Engineer: The target is a dienelactone hydrolase family protein from Actinomycetes: DCPAAVDGPVALVGYCMGAQLALYTAGTHPDRVAAVAGFHGARLATDLPDSPHLLADRITAEVYFGQAENDSAKELERLEKALSEAGVRHRCEVYPGTQHGYTQADTSAYDEEGDRRHRAAMLDLLSRTFRQQSR

The starting design is a 67-residue minibinder: QYSTDRIAIFFDPNGRRLRPVEIRFPSDPSSRLARRIVRSIRELIDELLRDDDDDDDDGVRRVDIPQ

Structure prediction before any mutation:
Amino acid sequence: DCPAAVDGPVALVGYCMGAQLALYTAGTHPDRVAAVAGFHGARLATDLPDSPHLLADRITAEVYFGQAENDSAKELERLEKALSEAGVRHRCEVYPGTQHGYTQADTSAYDEEGDRRHRAAMLDLLSRTFRQQSR
Amino acid sequence: QYSTDRIAIFFDPNGRRLRPVEIRFPSDPSSRLARRIVRSIRELIDELLRDDDDDDDDGVRRVDIPQ
């Protein structure tokens, strides 16, 4: 429950497999990454040894996930448990009525409300990250 | 060719303006490609932190990582 502290110079925002890799990067390079947001992320908490949820005890970044309704609820639950046990500041949400890829405007998965919600959540995280200790 | 999978890097080293860099890569990367992407992200972060160039371009810088 430590107040959000900016430990690294950047925030990472990832989509689909980019969300997995952003979270993984925050775990392997915690001194570089102050915040991670993921949207309709994939493979966040698998049984493989390189799954990013296994790095939760290394993460110092604040973490946010905005997942689609048809993304794996079990993997999200597993990730959230790992983040909680590691003491990572985080919030994970499932966006009602959305499918994986809901931010991608040129696809049939696009959901305008979900896209707006994702942008609002991302900007809120970035504002907290860079406003609190801008130096 | 580009990927639908992407990561954006946001940084504001001088407190003036967020400067996003977008990294795009092939969907569903192999473990080897994924490690290469992570290394590229770290290297790019280090490059961005060293850059003292006063480029105030509002556009998104894009980097594509191939197969």

Where does it sit?

Analyst: Its first strand pairs with the target strand running from V10 to Y15. Its helix lies against target L21, Y24, H29 and R32, and a loop reaches target L126 and F130. No design here has been made or tested; structures and binding effects alike are predictions.

Engineer: The first round is A8I with S31K. Binder A8 forms a backbone hydrogen bond with target V13, and S31, in the helix, grazes target D50. Does this cost any binding?

Analyst: No, predicted binding improves, and this becomes the parent sequence. Both new residues keep the old contacts. Elsewhere, binder F10 gains target M122 and L49 gains target V10, while F25 leaves target M17. The local contacts don't explain the gain, and neither edit can be credited alone.

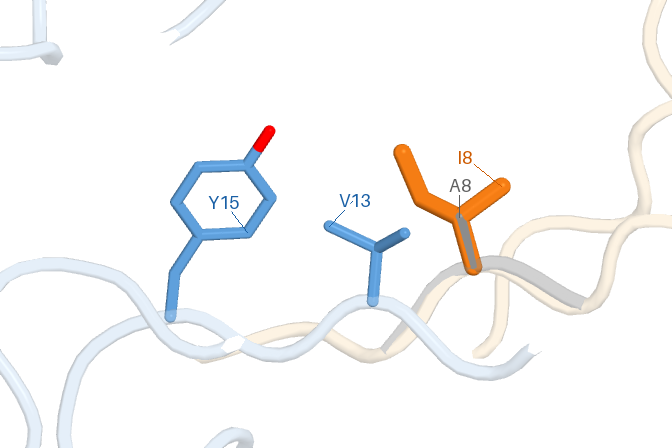
A8I beside target V13 and Y15, with the old side chain gray, the new one orange and target residues blue. In every panel, a dashed line is a polar contact in that particular model; a bond that most other predictions lack is treated as absent in the text.

Engineer: Next come R6N and R42V. Binder R6 bonds to the backbone of target Y15 and rests against that residue; R42, in the helix, touches target H29. Is affinity gained or lost?

Analyst: Predicted affinity rises, so both edits join the parent sequence. N6 keeps only the backbone bond, and V42 still meets target H29. Binder I7 picks up target L12, and F11 picks up target V10. The strand may sit more snugly, though the edits' contributions can't be separated.

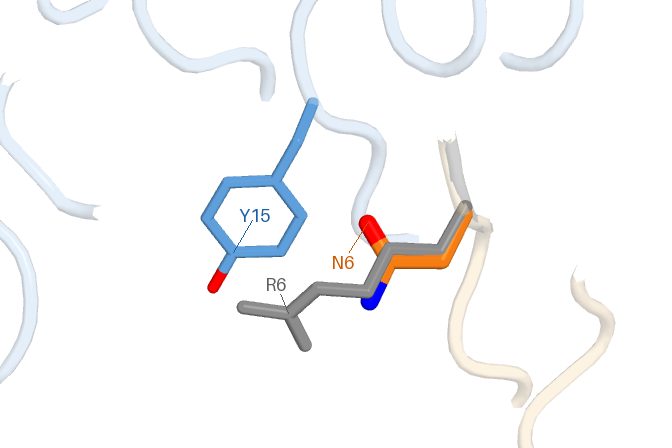
R6N beside target Y15.

Engineer: Binder I8 pairs with target V13, and helix residue A34 brushes target L21. Do I8V and A34Q make a better binder?

Analyst: No, the predictions are on par, and the parent sequence stays. V8 keeps the backbone bond, which needs no particular side chain. Q34 meets target M17 and L21, while I7 loses target A22.

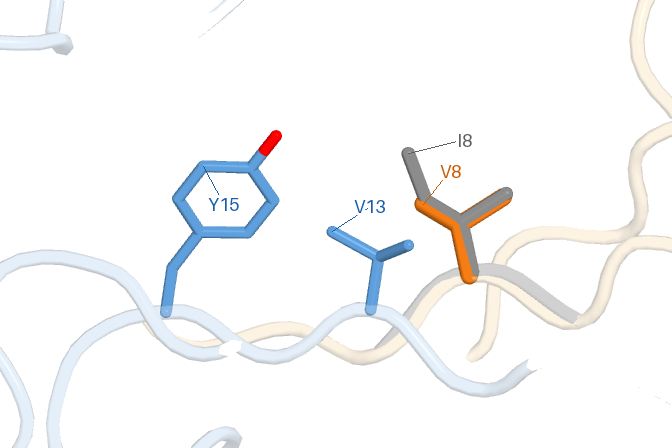
I8V beside target V13 and Y15.

Engineer: Now A34Q comes with D12V, replacing a loop aspartate that touches target F130. Is there a cost?

Analyst: None is predicted, but neither edit is kept. V12 contacts target F130 and Q133, and Q34 contacts target L21. Binder I7 again loses target A22, so the changes may offset each other.

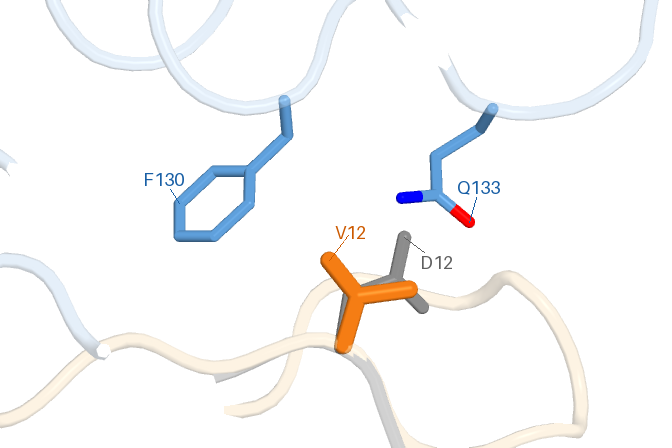
D12V beside target F130 and Q133.

Engineer: What happens to affinity with Y2F and I7R? Binder Y2 has no stable contact, while I7 nestles among target L12, G18, L21 and A22.

Analyst: Predicted affinity falls sharply. F2 remains unengaged, and the binder shifts: R7 takes over the backbone bond to target Y15 from N6, and I8 loses its bond to target V13. The hydrophobic pocket probably cannot accommodate a long, charged side chain.

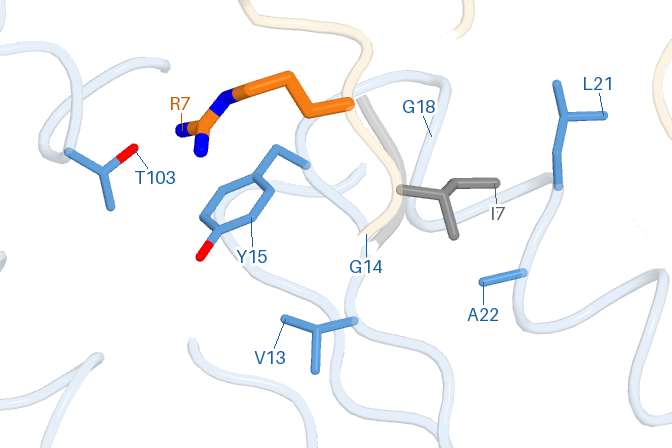
I7R beside target Y15, G18, L21 and A22.

Engineer: Binder L18, in a loop, lies against target L126 and F130, and helix residue I37 touches target L21. Is the version with L18E and I37L better?

Analyst: No, it is predicted to bind far more poorly. L37 still reaches target L21, but E18 has no lasting contact, and I41 loses target L12. The likelier cause is glutamate, whose charge is ill suited to covering two nonpolar side chains.

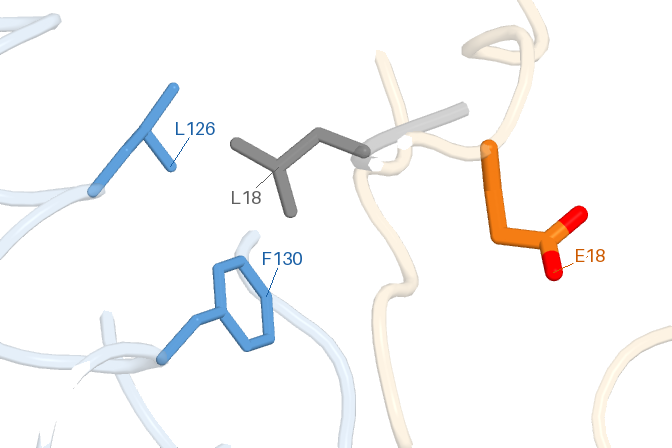
L18E beside target L126 and F130.

Engineer: Do F11Y and D28G cost anything? Strand residue F11 touches target V10, and loop residue D28 forms a salt bridge with target R43.

Analyst: Modelled binding holds, and the parent sequence is unchanged. Y11 keeps the ring against target V10. G28 only skims target M17, and binder D5 loses its hydrogen bond to that residue's backbone. The salt bridge seems dispensable, perhaps because water competes for those charges.

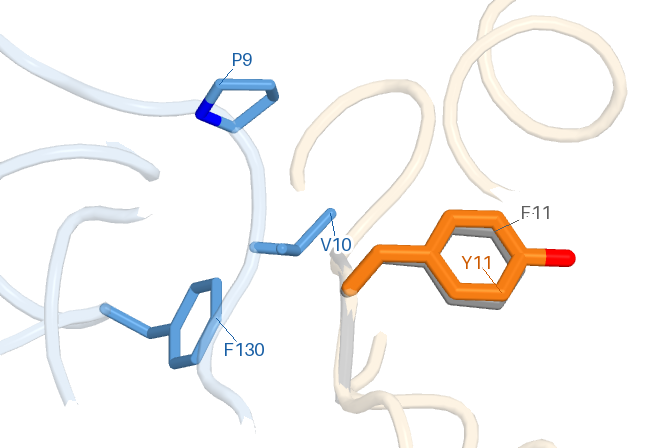
F11Y beside target P9, V10 and F130.

Engineer: In the binder's helix, V42 touches target H29 and L49 now touches target P9. Do V42G and L49R raise or lower affinity?

Analyst: They lower predicted affinity. G42 hardly reaches target H29, and R49 meets target D7 but sits near the positive target R32. Binder I7 and I41 lose target L12, and F11 loses target V10. Charge repulsion could be responsible, as could glycine loosening the helix.

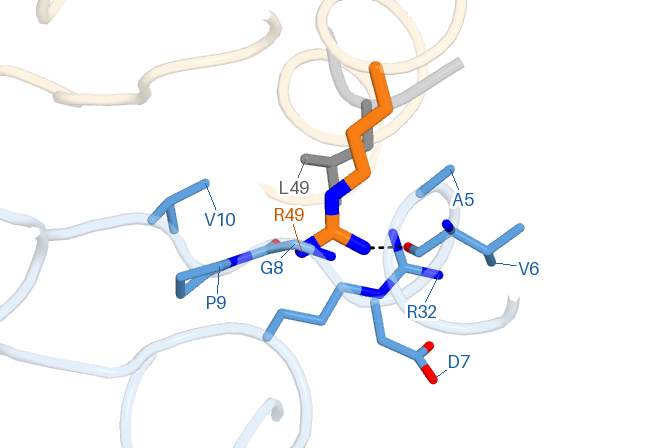
L49R beside target D7, P9, V10 and R32.

Engineer: Is L18T with I41K a better binder? L18 covers target L126 and F130, and I41 reaches from the helix to target L12.

Analyst: No, it is predicted to be much poorer. No reliable bound arrangement emerges, so the new contacts are unknown. Lysine would plausibly bury a charge beside target L12, while threonine offers less nonpolar surface than leucine.

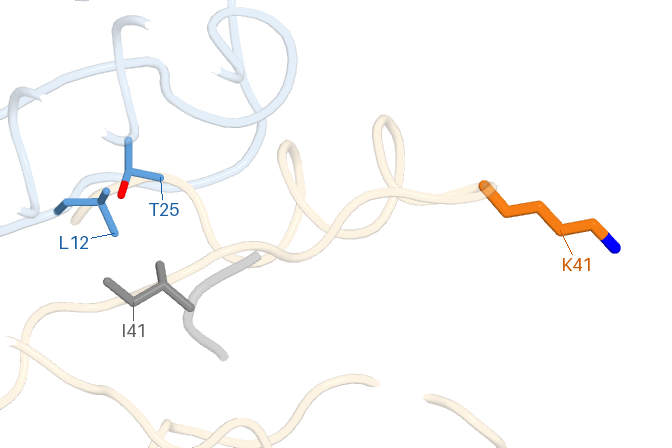
I41K laid onto the parent sequence's pose, beside target L12 and T25.

Engineer: Binder F10 pairs with the backbone of target A11 and contacts target V13, M122, L126 and F130. In the parent sequence, K31 forms a salt bridge with target D50. Do F10E and K31L cost binding?

Analyst: Yes, predicted binding weakens. E10 keeps the backbone bond but packs only against target L126, and L31 cannot form the bridge. A charge on that hydrophobic patch is a likely cause, though the lost bridge may contribute.

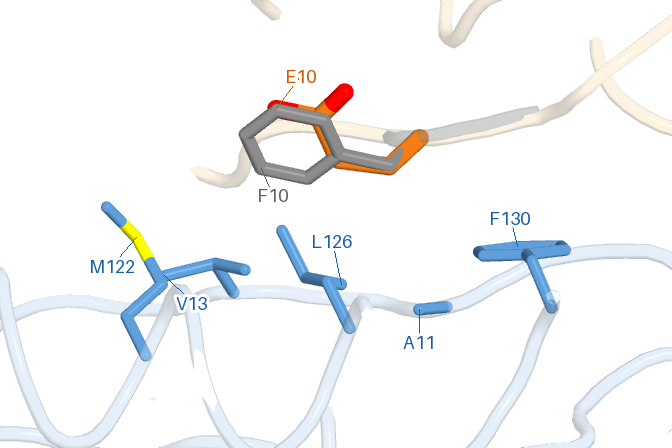
F10E beside target A11, V13, M122, L126 and F130.

Engineer: Which way does affinity go when I7R is paired with D12V? I7 fills the pocket by target L21, and D12 touches target F130.

Analyst: Computed affinity drops steeply. The binder shifts, R7 bonds to target Y15, and N6 and I8 lose their strand pairing. V12 now touches target V10. Since D12V is tolerated alongside A34Q, arginine is the likely cause.

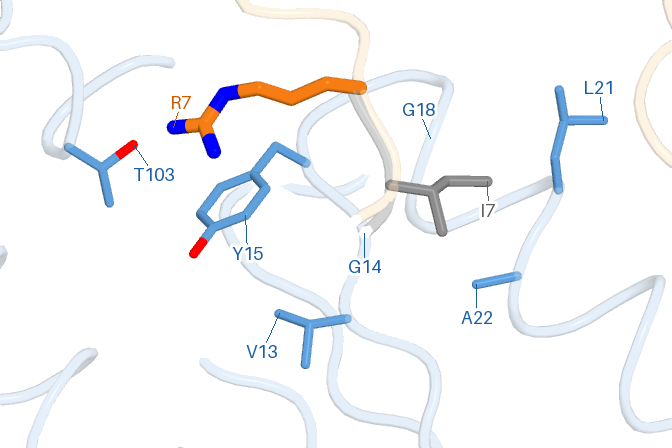
I7R beside target V13, Y15, G18, L21 and A22.

Engineer: Do I7V and F10M give a better binder? I7 occupies that same pocket, and F10 spans the patch around target L126.

Analyst: No, they are predicted to match the parent sequence, which stays. V7 retains target L12 and G18, while M10 keeps its backbone bond and touches target L126. M10 has the same contacts as E10, which suggests that nonpolar character matters more here than reach.

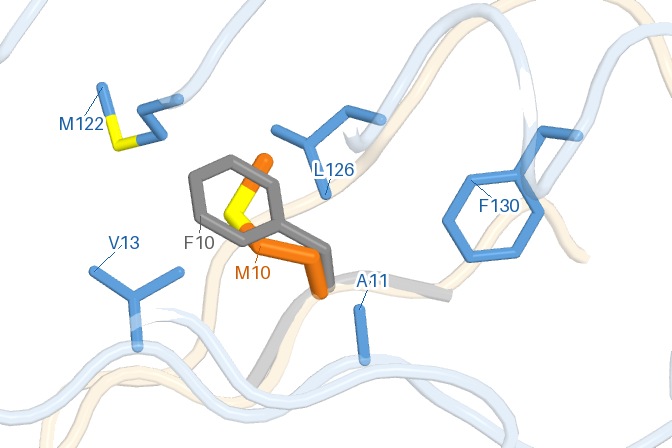
F10M beside target A11, V13, M122, L126 and F130.

Engineer: I7L and L18M change the pocket residue and the leucine covering target L126 and F130. Is any binding lost?

Analyst: Expected binding holds, without displacing the parent sequence. L7 contacts only target A22, M18 keeps both partners, and I41 loses target L12. Both sites seem to accept another hydrophobic side chain of similar size.

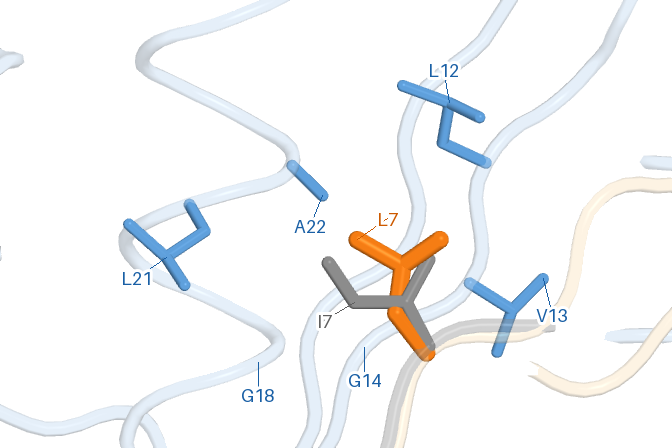
I7L beside target L12, G18, L21 and A22.

Engineer: Binder D5 touches target C16 and hydrogen bonds to the backbone of target M17. Does D5Y, with I7R in the pocket, gain or lose affinity?

Analyst: It loses a great deal of predicted affinity. Y5 lands on target Q104 and T107, R7 bonds to target Y15, and the pairing at N6 and I8 breaks again. The same shift with three different companion edits points strongly to arginine, leaving the effect of D5Y unclear.

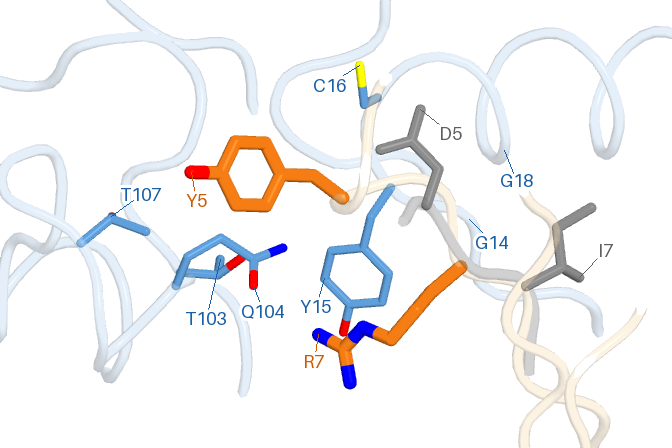
I7R and D5Y beside target Y15, C16, G18, Q104 and T107.

Engineer: Is N6R with F11Y better? Binder N6 pairs with target Y15, and F11 rests on target V10.

Analyst: No, predicted binding is level, so neither is carried forward. R6 keeps the bond and regains packing against target Y15, and Y11 keeps target V10. Binder T4 gains target H40, while I7 loses target L12 and A22. Position 6 appears to work mainly through its backbone.

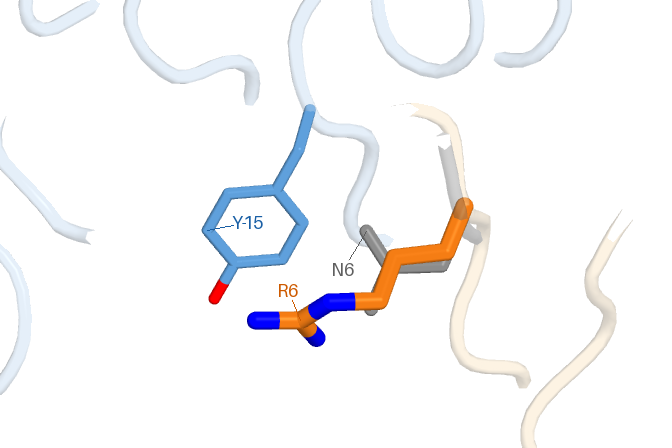
N6R beside target Y15.

Engineer: Is there a cost to F10V and D28N? F10 covers the patch around target L126, and D28 bridges to target R43.

Analyst: No cost is predicted, and the parent sequence stands. Binder V10 keeps the backbone bond and touches target L126 and F130, while N28 merely brushes target M17. A small hydrophobic residue apparently suffices, and the bridge again looks optional.

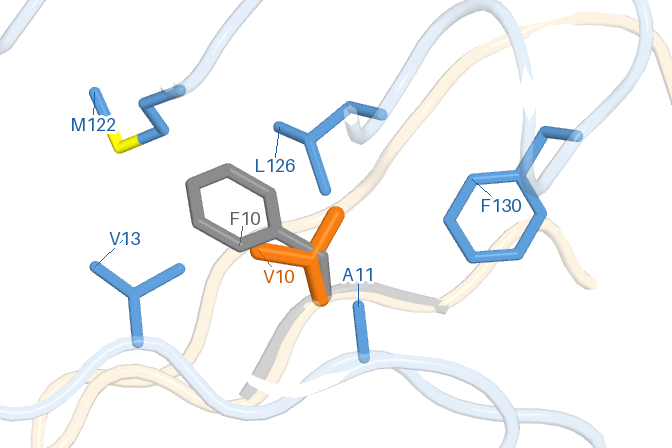
F10V beside target A11, V13, M122, L126 and F130.

Engineer: Which design comes out best?

Analyst: The one from the second round, carrying R6N, A8I, S31K and R42V. It is predicted to bind far better than the start, with a confidently modelled interface: QYSTDNIIIFFDPNGRRLRPVEIRFPSDPSKRLARRIVRSIVELIDELLRDDDDDDDDGVRRVDIPQ

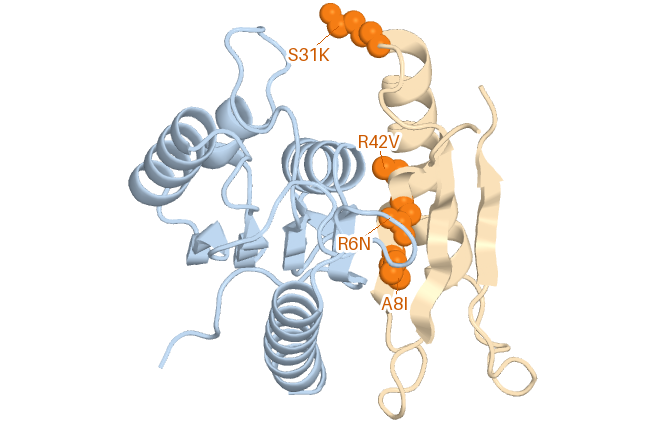
The final complex, with the target pale blue, the binder pale orange and side chains that differ from the start as orange spheres.

Engineer: What does this target want from a binder?

Analyst: The predictions favor a strand whose positions 6, 8 and 10 pair with the backbone of target Y15, V13 and A11, flanked by hydrophobic packing. Binder position 7 suits isoleucine, valine or leucine. Against target L126 and F130, position 10 accepts phenylalanine, methionine or valine, and position 18 leucine or methionine. In the binder's helix, they favor keeping I41, V42 and L49, although paired edits blur their separate roles. The salt bridge to target R43 seems expendable.

They argue against arginine at binder position 7 above all, then glutamate at 10 or 18. The pairings of L18T with I41K and of V42G with L49R are also best avoided.